# Side-chain replacements in a minibinder against RecX

The surface that the binder covers on regulatory protein RecX, from Sunxiuqinia, is a largely helical patch where acidic side chains lie among exposed hydrophobic ones. A 67-residue minibinder meets it mainly through its second and third helices. All structures and effects described here are predictions from modelling, with no experimental test behind them.

Target sequence: MEMTSKQSEVFYRAAAICSRAEKCSTDILTKLAQWEVDEMDAGVVLEQLIAEKYVDDERFARSFVKDKFRFNKWGKIKIAYQLRAKRIDSNTIETAMNEIDDEAYRETLIELIAEKNKSVKGSNSYDRKAKLIRFAQARGFEMDLIYQAMAEVLK

Starting binder: MSAVERLRRLFRRARRMNGALKDHLLRILVRAAASSDGRRRRRALALARRRLGEEGEEAFRRLVRES

Structure prediction before any mutation:
Amino acid sequence: MEMTSKQSEVFYRAAAICSRAEKCSTDILTKLAQWEVDEMDAGVVLEQLIAEKYVDDERFARSFVKDKFRFNKWGKIKIAYQLRAKRIDSNTIETAMNEIDDEAYRETLIELIAEKNKSVKGSNSYDRKAKLIRFAQARGFEMDLIYQAMAEVLK
Amino acid sequence: MSAVERLRRLFRRARRMNGALKDHLLRILVRAAASSDGRRRRRALALARRRLGEEGEEAFRRLVRES
């Protein structure tokens, strides 16, 4: 693909950003809009960044899933919601979820609930259970897994 | 089926582009069709033809008529 001098300047600036940290297509389009790059030029630049593998939404999604689970302890519902907001398609999101080991996922949820249980306050056991459920839901975990983890923690 | 829906279907068949790029290009076409700027419309028509072929060009012409 041939780029104008103006497009090339934008490309190199964006490529430098991509070199510092993994970026998805939507992140780049947002940055280009912030730089007031013409929308047609933005499309050309993004296409070239993809062609040269500076941007790869499948690679981004895999890293995002892994990092958000490992470091932020987010459940898959919250991770998927964030990826959809970034315009990453459903098949890519589903495939990226394979980065999370199923047993590690269940174990992390149990650990989160057990730790929260040490500090949760409520007027009775039902009130405290409701707070634990809301805590886990807010982190994006599936209800069936929350109930299973609750049963394990509150034997 | 509306002209926008036709363009979306054509983009879904375009396997070389990722979803965010498809959404960006579709947005360009929709905004250009609603614009009174003839140069912007002509650039968008060329984009539709280049990316989506004759079907895309015709769908964009229809979108302009509907706008």

Initially, binder Leu21 rests on target Leu46 and Glu47, binder His24 on target Leu29 and Glu39, and binder Ile28 and Leu47 on target Met40. Binder arginines pair with the target's Asp38, Glu39 and Glu47. Each variant is built on and compared with the incumbent, the best design so far, and its replacements are kept only if it becomes the new incumbent.

## Ala20Phe/Ile28Leu/Arg43Met

This variant is expected to be a much weaker binder. No reliable complex emerges. Ala20 lay against target Ser25, where a ring may not fit, but Arg43's salt bridge to target Asp38 is also removed, so the cause is unresolved.

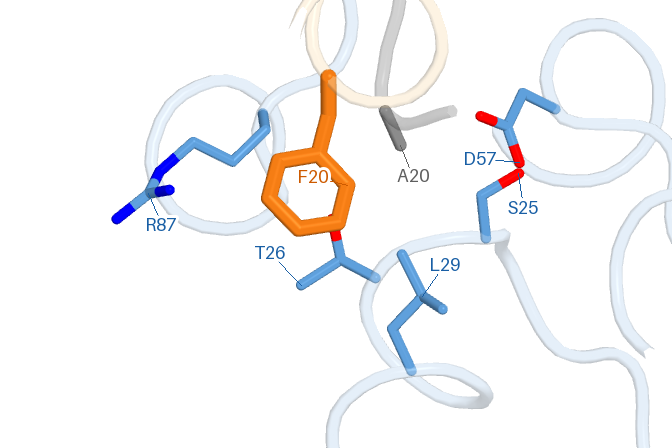
Ala20Phe near target Ser25, Thr26 and Leu29, with the old side chain gray, the new one orange and target residues blue. Throughout, dashed lines are the polar contacts of just the one model drawn; the text follows the consensus of the predictions, so the two can differ.

## Leu21Lys/His24Gln

Much weaker binding is predicted for this pair. Its placement on the target is uncertain. Lysine brings charge to a site beside target Leu46, while glutamine replaces a ring that touched target Leu29 and hydrogen-bonded to the Glu39 backbone. Either could be costly.

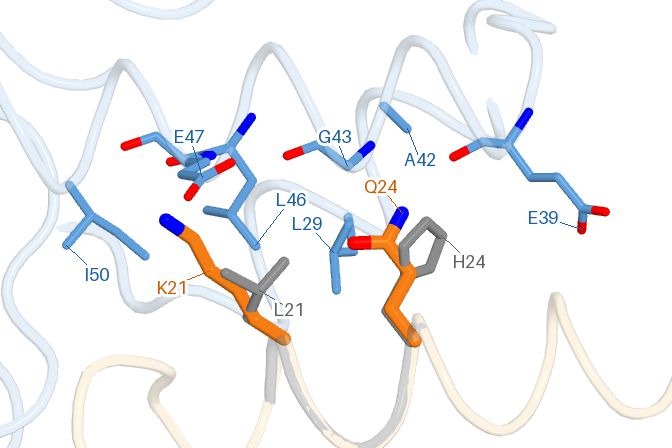
Leu21Lys/His24Gln, laid onto the earlier design's pose, near target Leu29, Glu39, Leu46 and Glu47.

## Asp23Glu

Asp23Glu leaves expected binding about the same. Aspartate only grazed target Arg87, whereas the longer glutamate lies against it and forms a salt bridge. Exposure to water may limit what that pairing is worth.

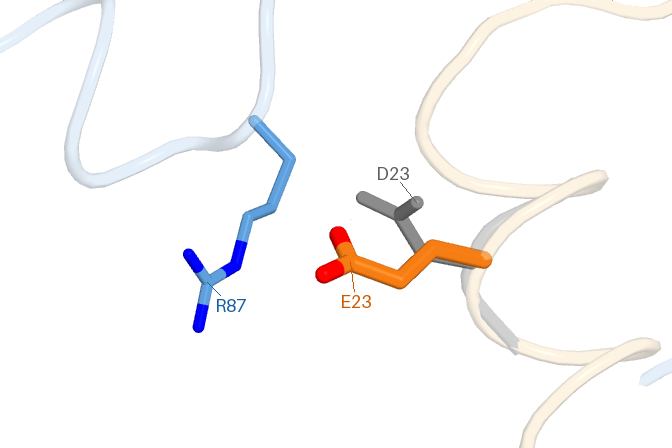
Asp23Glu beside target Arg87.

## Arg43Leu

With Arg43Leu, the design is expected to be a weaker binder. Arginine in the third helix both paired with target Asp38 and lay along Met40. Leucine loses the salt bridge and scarcely reaches the methionine, suggesting that length and charge both matter.

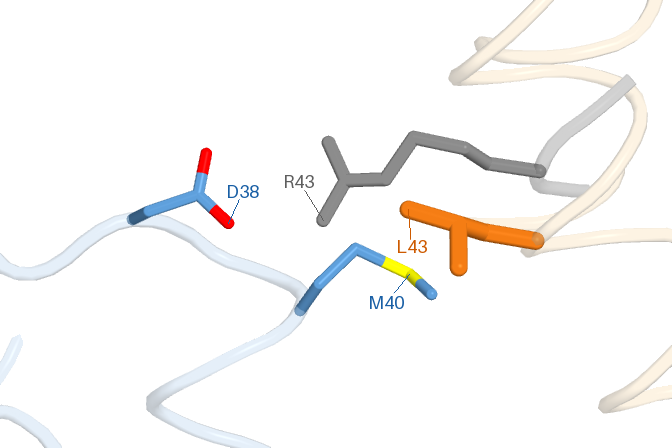
Arg43Leu near target Asp38 and Met40.

## Leu21Met/Asp23Asn

This pair is expected to give a stronger binder and becomes the incumbent. Flexible Met21 keeps leucine's contacts with target Leu46 and Glu47 and adds Gly43. Asn23 settles against target Arg87, and the binder's Gly19 backbone gains a hydrogen bond to target Asp89. A closer fit may explain the gain, though neither replacement is isolated.

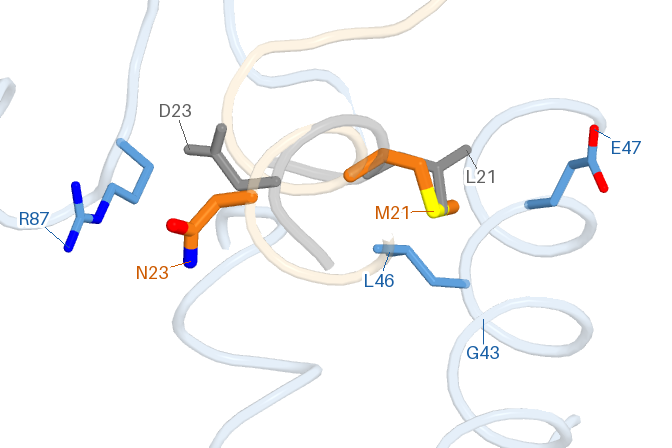
Leu21Met/Asp23Asn with target Gly43, Leu46, Glu47 and Arg87.

## Asn18Asp/Arg51Val

Here a much weaker binder is expected. Asn18, in the loop before the second helix, hydrogen-bonded to target Ser25 and Asp57. Aspartate still bonds to Ser25 and reaches the Asp57 backbone, but brings like charges together, a plausible penalty. Val51 meanwhile trades a salt bridge with target Glu47 for packing.

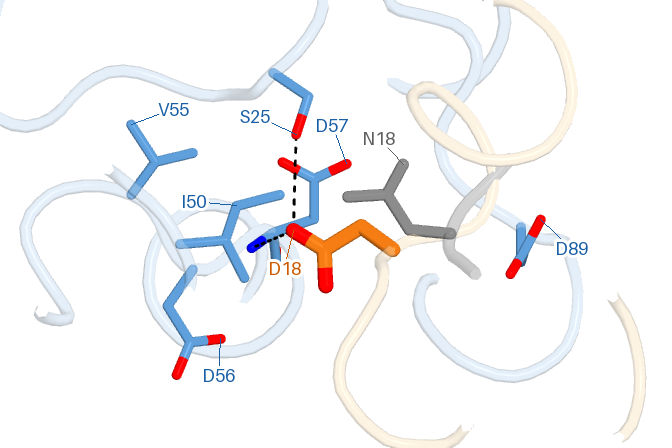
Asn18Asp near target Ser25, Asp56 and Asp57.

## Asn18Ser/Met21Leu/Ile28Thr

Predicted binding is essentially unchanged by these replacements. Ser18 keeps the hydrogen bond to target Ser25 but not Asp57, Leu21 additionally reaches target Ile50, and Thr28 preserves isoleucine's contacts with target Glu39 and Met40. Binder Arg43 gains a salt bridge to target Asp41, while Gly19 loses its bond to target Asp89. Gains and losses may cancel.

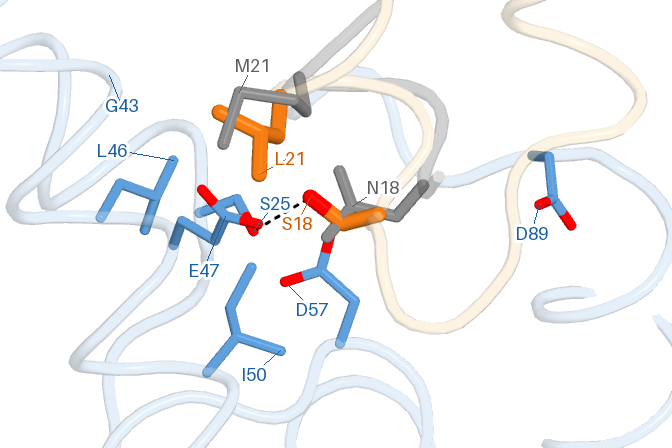
Asn18Ser and Met21Leu near target Ser25, Leu46, Ile50 and Asp57.

## Gly19Phe/Met21Phe/Ile28Val

The expectation for this variant is weaker binding. Phe19 leans on target Arg87 but gives up the backbone bond to Asp89. Phe21 touches target Gly43 and Glu47 yet loses Leu46, perhaps because a rigid ring fits less well than an aliphatic chain. Val28 retains isoleucine's partners.

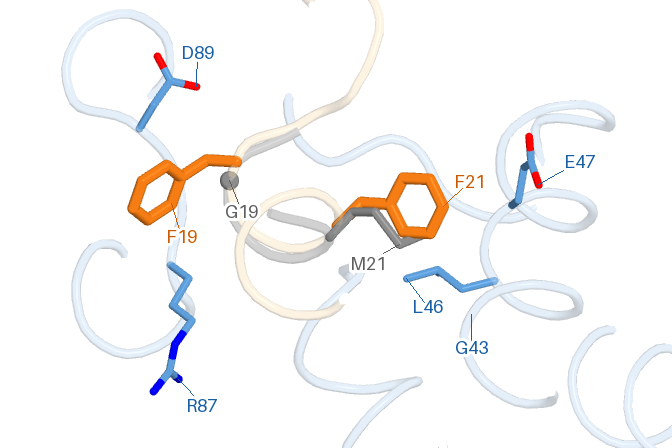
Gly19Phe and Met21Phe near target Leu46, Glu47, Arg87 and Asp89.

## Gly19Met/Ile28Thr

Together these are expected to make a stronger binder, which takes over as incumbent. Met19, at the start of the second helix, exchanges glycine's backbone hydrogen bond for packing against target Arg87 and Asp89. Thr28 stays on target Glu39 and Met40, and binder Arg43 adds a salt bridge to target Asp41. These features may outweigh binder Asn18 losing target Asp57 and binder Leu47 leaving target Met40.

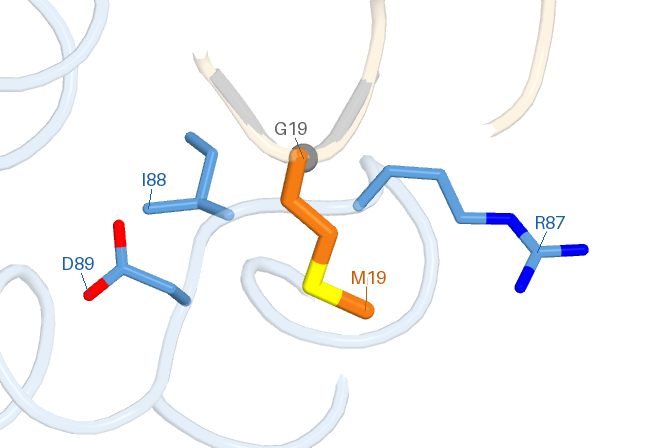
Gly19Met beside target Arg87, Ile88 and Asp89.

## Asn18Phe/Arg40Leu

Binding is predicted to be far weaker with this pair. The binder finds no dependable position. Phenylalanine cannot reproduce Asn18's hydrogen bond to target Ser25, nor leucine Arg40's salt bridge to target Glu39, and either loss may contribute.

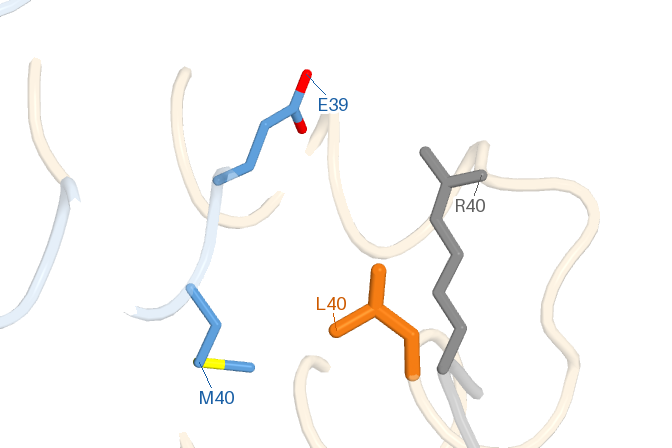
Arg40Leu near target Glu39 and Met40.

## Met21Ser/Arg31Asn/Arg43Tyr

This combination is expected to be a far weaker binder. Its docking is too uncertain to assign contacts. Serine offers little bulk against target Leu46, and the departing arginines had paired with target Glu39, Asp38 and Asp41, so both packing and charge matching probably suffer.

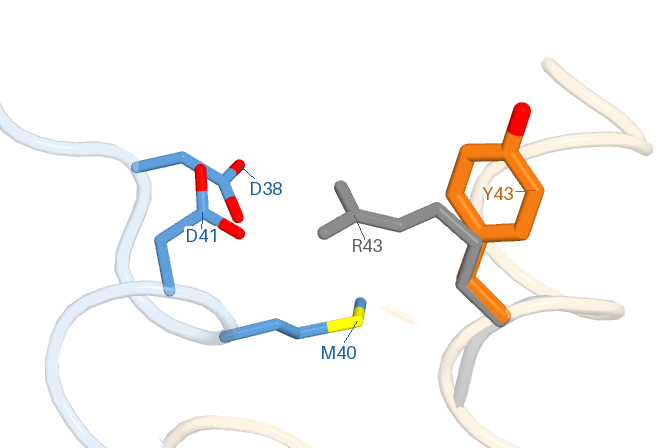
Arg43Tyr, laid onto the earlier design's pose, near target Asp38, Met40 and Asp41.

## Arg15Glu/Asn23Glu/Arg62Glu

A stronger binder is expected from this set, and it is carried forward. Glu23 turns asparagine's packing against target Arg87 into a salt bridge. Binder positions 15 and 62, in a loop and the fourth helix, make no lasting target contact before or after. Since Asp23Glu alone changed little, the distant charge reversals may contribute in ways the contacts do not reveal.

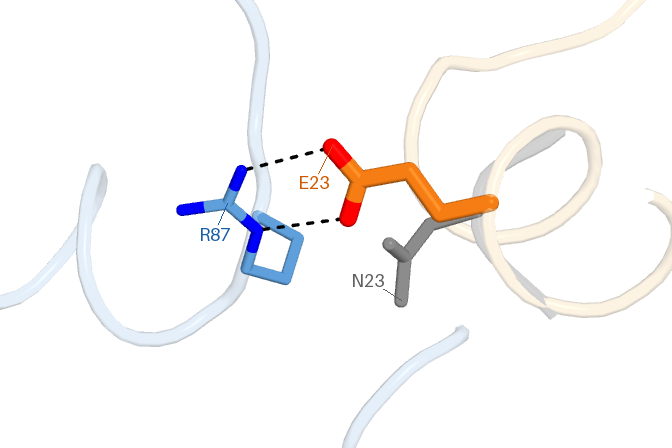
Asn23Glu beside target Arg87.

## Ala20Ser/Arg40Tyr

The resulting design is expected to bind much more weakly. Where alanine made only glancing contacts, Ser20 hydrogen-bonds to target Thr26 and the Arg87 backbone. Tyr40 lies on target Met40 instead of pairing with Glu39, and binder Thr28 loses its hold on that methionine. The new hydrogen bonds apparently do not compensate.

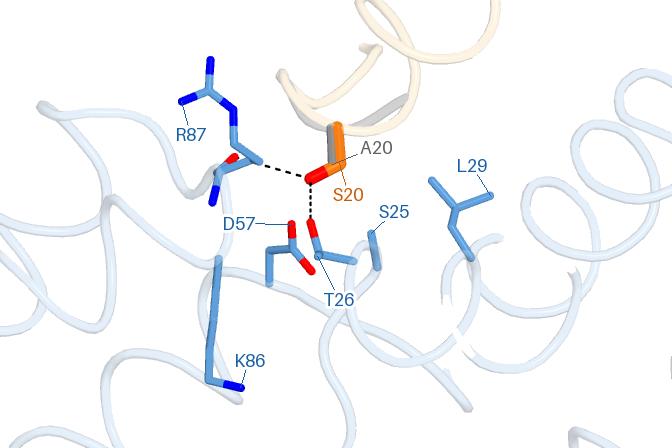
Ala20Ser near target Ser25, Thr26 and Arg87.

## Thr28Lys/Arg43His

For this pair, a much weaker binder is predicted. No trustworthy bound arrangement appears. Lysine may crowd the site threonine occupied against target Glu39 and Met40, while histidine, short and mostly neutral, is a poor substitute for arginine beside target Asp38 and Asp41.

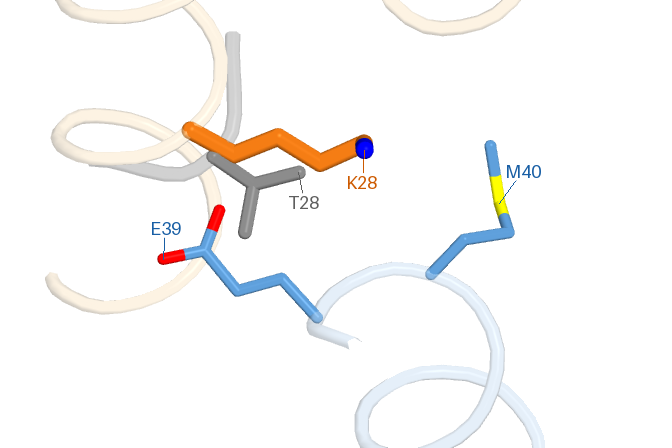
Thr28Lys near target Glu39 and Met40.

## Ala20Ser/Ala32Gly/Arg43Leu

These replacements greatly weaken expected binding. The complex is poorly defined. Arg43Leu was already unfavorable alone. Serine adds polarity near target Ser25, and glycine may loosen the second helix where Ala32 brushed target Met40.

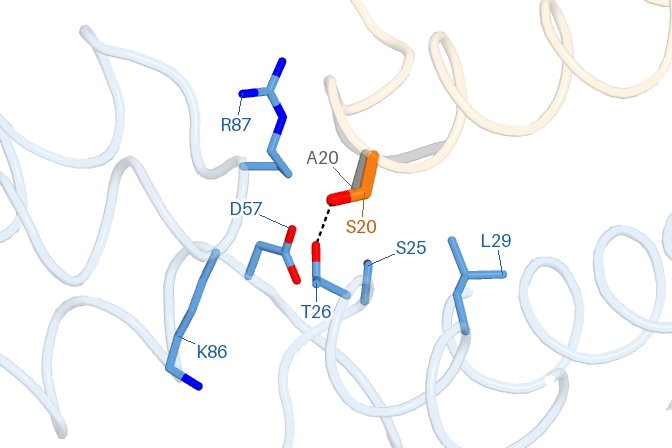
Ala20Ser near target Ser25, Thr26, Leu29 and Arg87.

## Met21Lys/Glu23Val

The variant with both replacements is expected to be a far weaker binder. Its binding geometry remains undetermined. Valine cannot form a salt bridge with target Arg87, and lysine again replaces a hydrophobic contact with target Leu46. Nearby target Glu47 seems insufficient to make that charge welcome, although lysine is never tried alone.

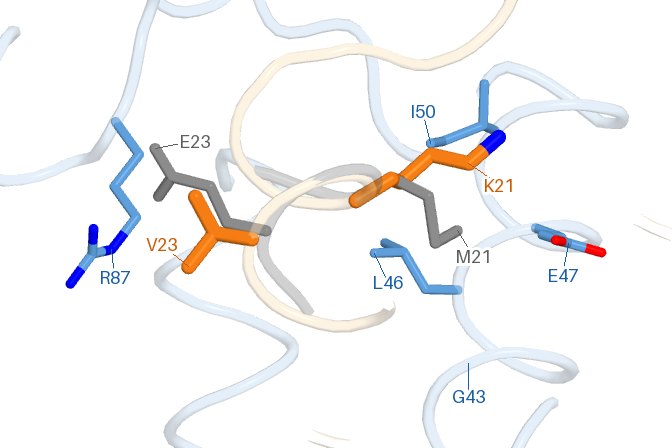
Met21Lys/Glu23Val near target Leu46, Glu47 and Arg87.

## Asn18Ser

On its own, Asn18Ser is expected to give a much weaker binder. The shorter side chain loses the hydrogen bond to target Ser25, and binder Met19 parts from target Asp89. Serine kept that bond in the earlier variant where it was tolerated, suggesting that the bond helps seat this end of the binder.

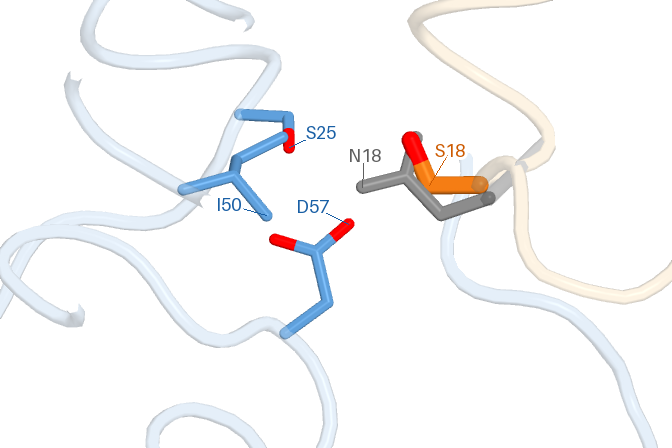
Asn18Ser near target Ser25, Ile50 and Asp57.

## Arg51Phe

Arg51Phe is expected to yield a stronger binder and becomes the incumbent. The ring packs against target Glu47 in place of a salt bridge. Binder Leu47 returns to target Met40, and binder Arg50 gains contact with target Val44 and a hydrogen bond to the Glu2 backbone. The benefit may come from better seating of the third helix, with Arg50 supplying a salt bridge to target Glu47 in the resulting complex.

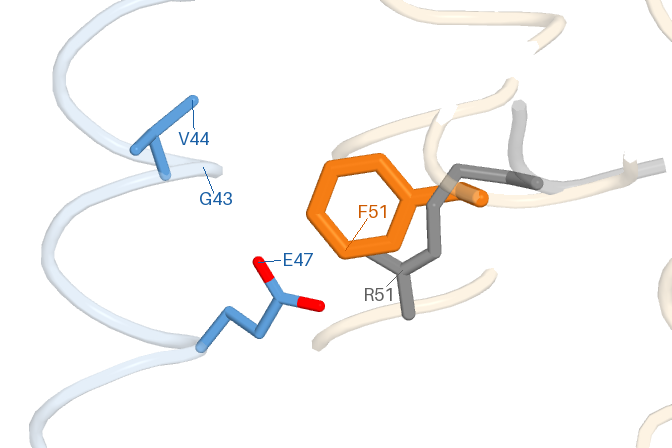
Arg51Phe beside target Gly43, Val44 and Glu47.

## The final design

The best design overall carries Arg15Glu/Gly19Met/Leu21Met/Asp23Glu/Ile28Thr/Arg51Phe/Arg62Glu. It is expected to be a much stronger binder than the starting design, and its interface is modelled with confidence.

Final binder: MSAVERLRRLFRRAERMNMAMKEHLLRTLVRAAASSDGRRRRRALALARRFLGEEGEEAFRELVRES

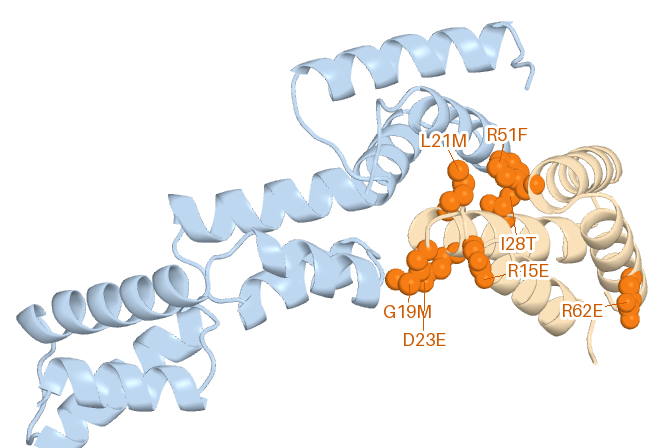
The final complex, with the target pale blue, the binder pale orange and side chains that differ from the start as orange spheres.

## What this target wants from a binder

The predictions favor arginine at binder position 43, reaching target Asp38 and Asp41 across Met40, and asparagine at binder position 18, bonding to target Ser25. Single replacements support both. With less direct evidence, they favor keeping binder Arg31 and Arg40 against target Glu39, and binder His24 against target Leu29 and Glu39.

Around these polar contacts, the modelled preferences are methionine or leucine at binder position 21 against target Leu46, methionine at 19 over target Arg87 and Asp89, and phenylalanine at 51 against target Glu47. Position 28 accepts a compact, branched residue such as threonine beside target Met40. Glutamate at 23 suits target Arg87 but shows no clear benefit alone.

The predictions argue against shortening binder Asn18 or removing Arg43. On evidence from combined replacements only, they also disfavor an acid at 18 beside target Asp57, enlarging Ala20, lysine at 21 or 28, and serine or phenylalanine at 21.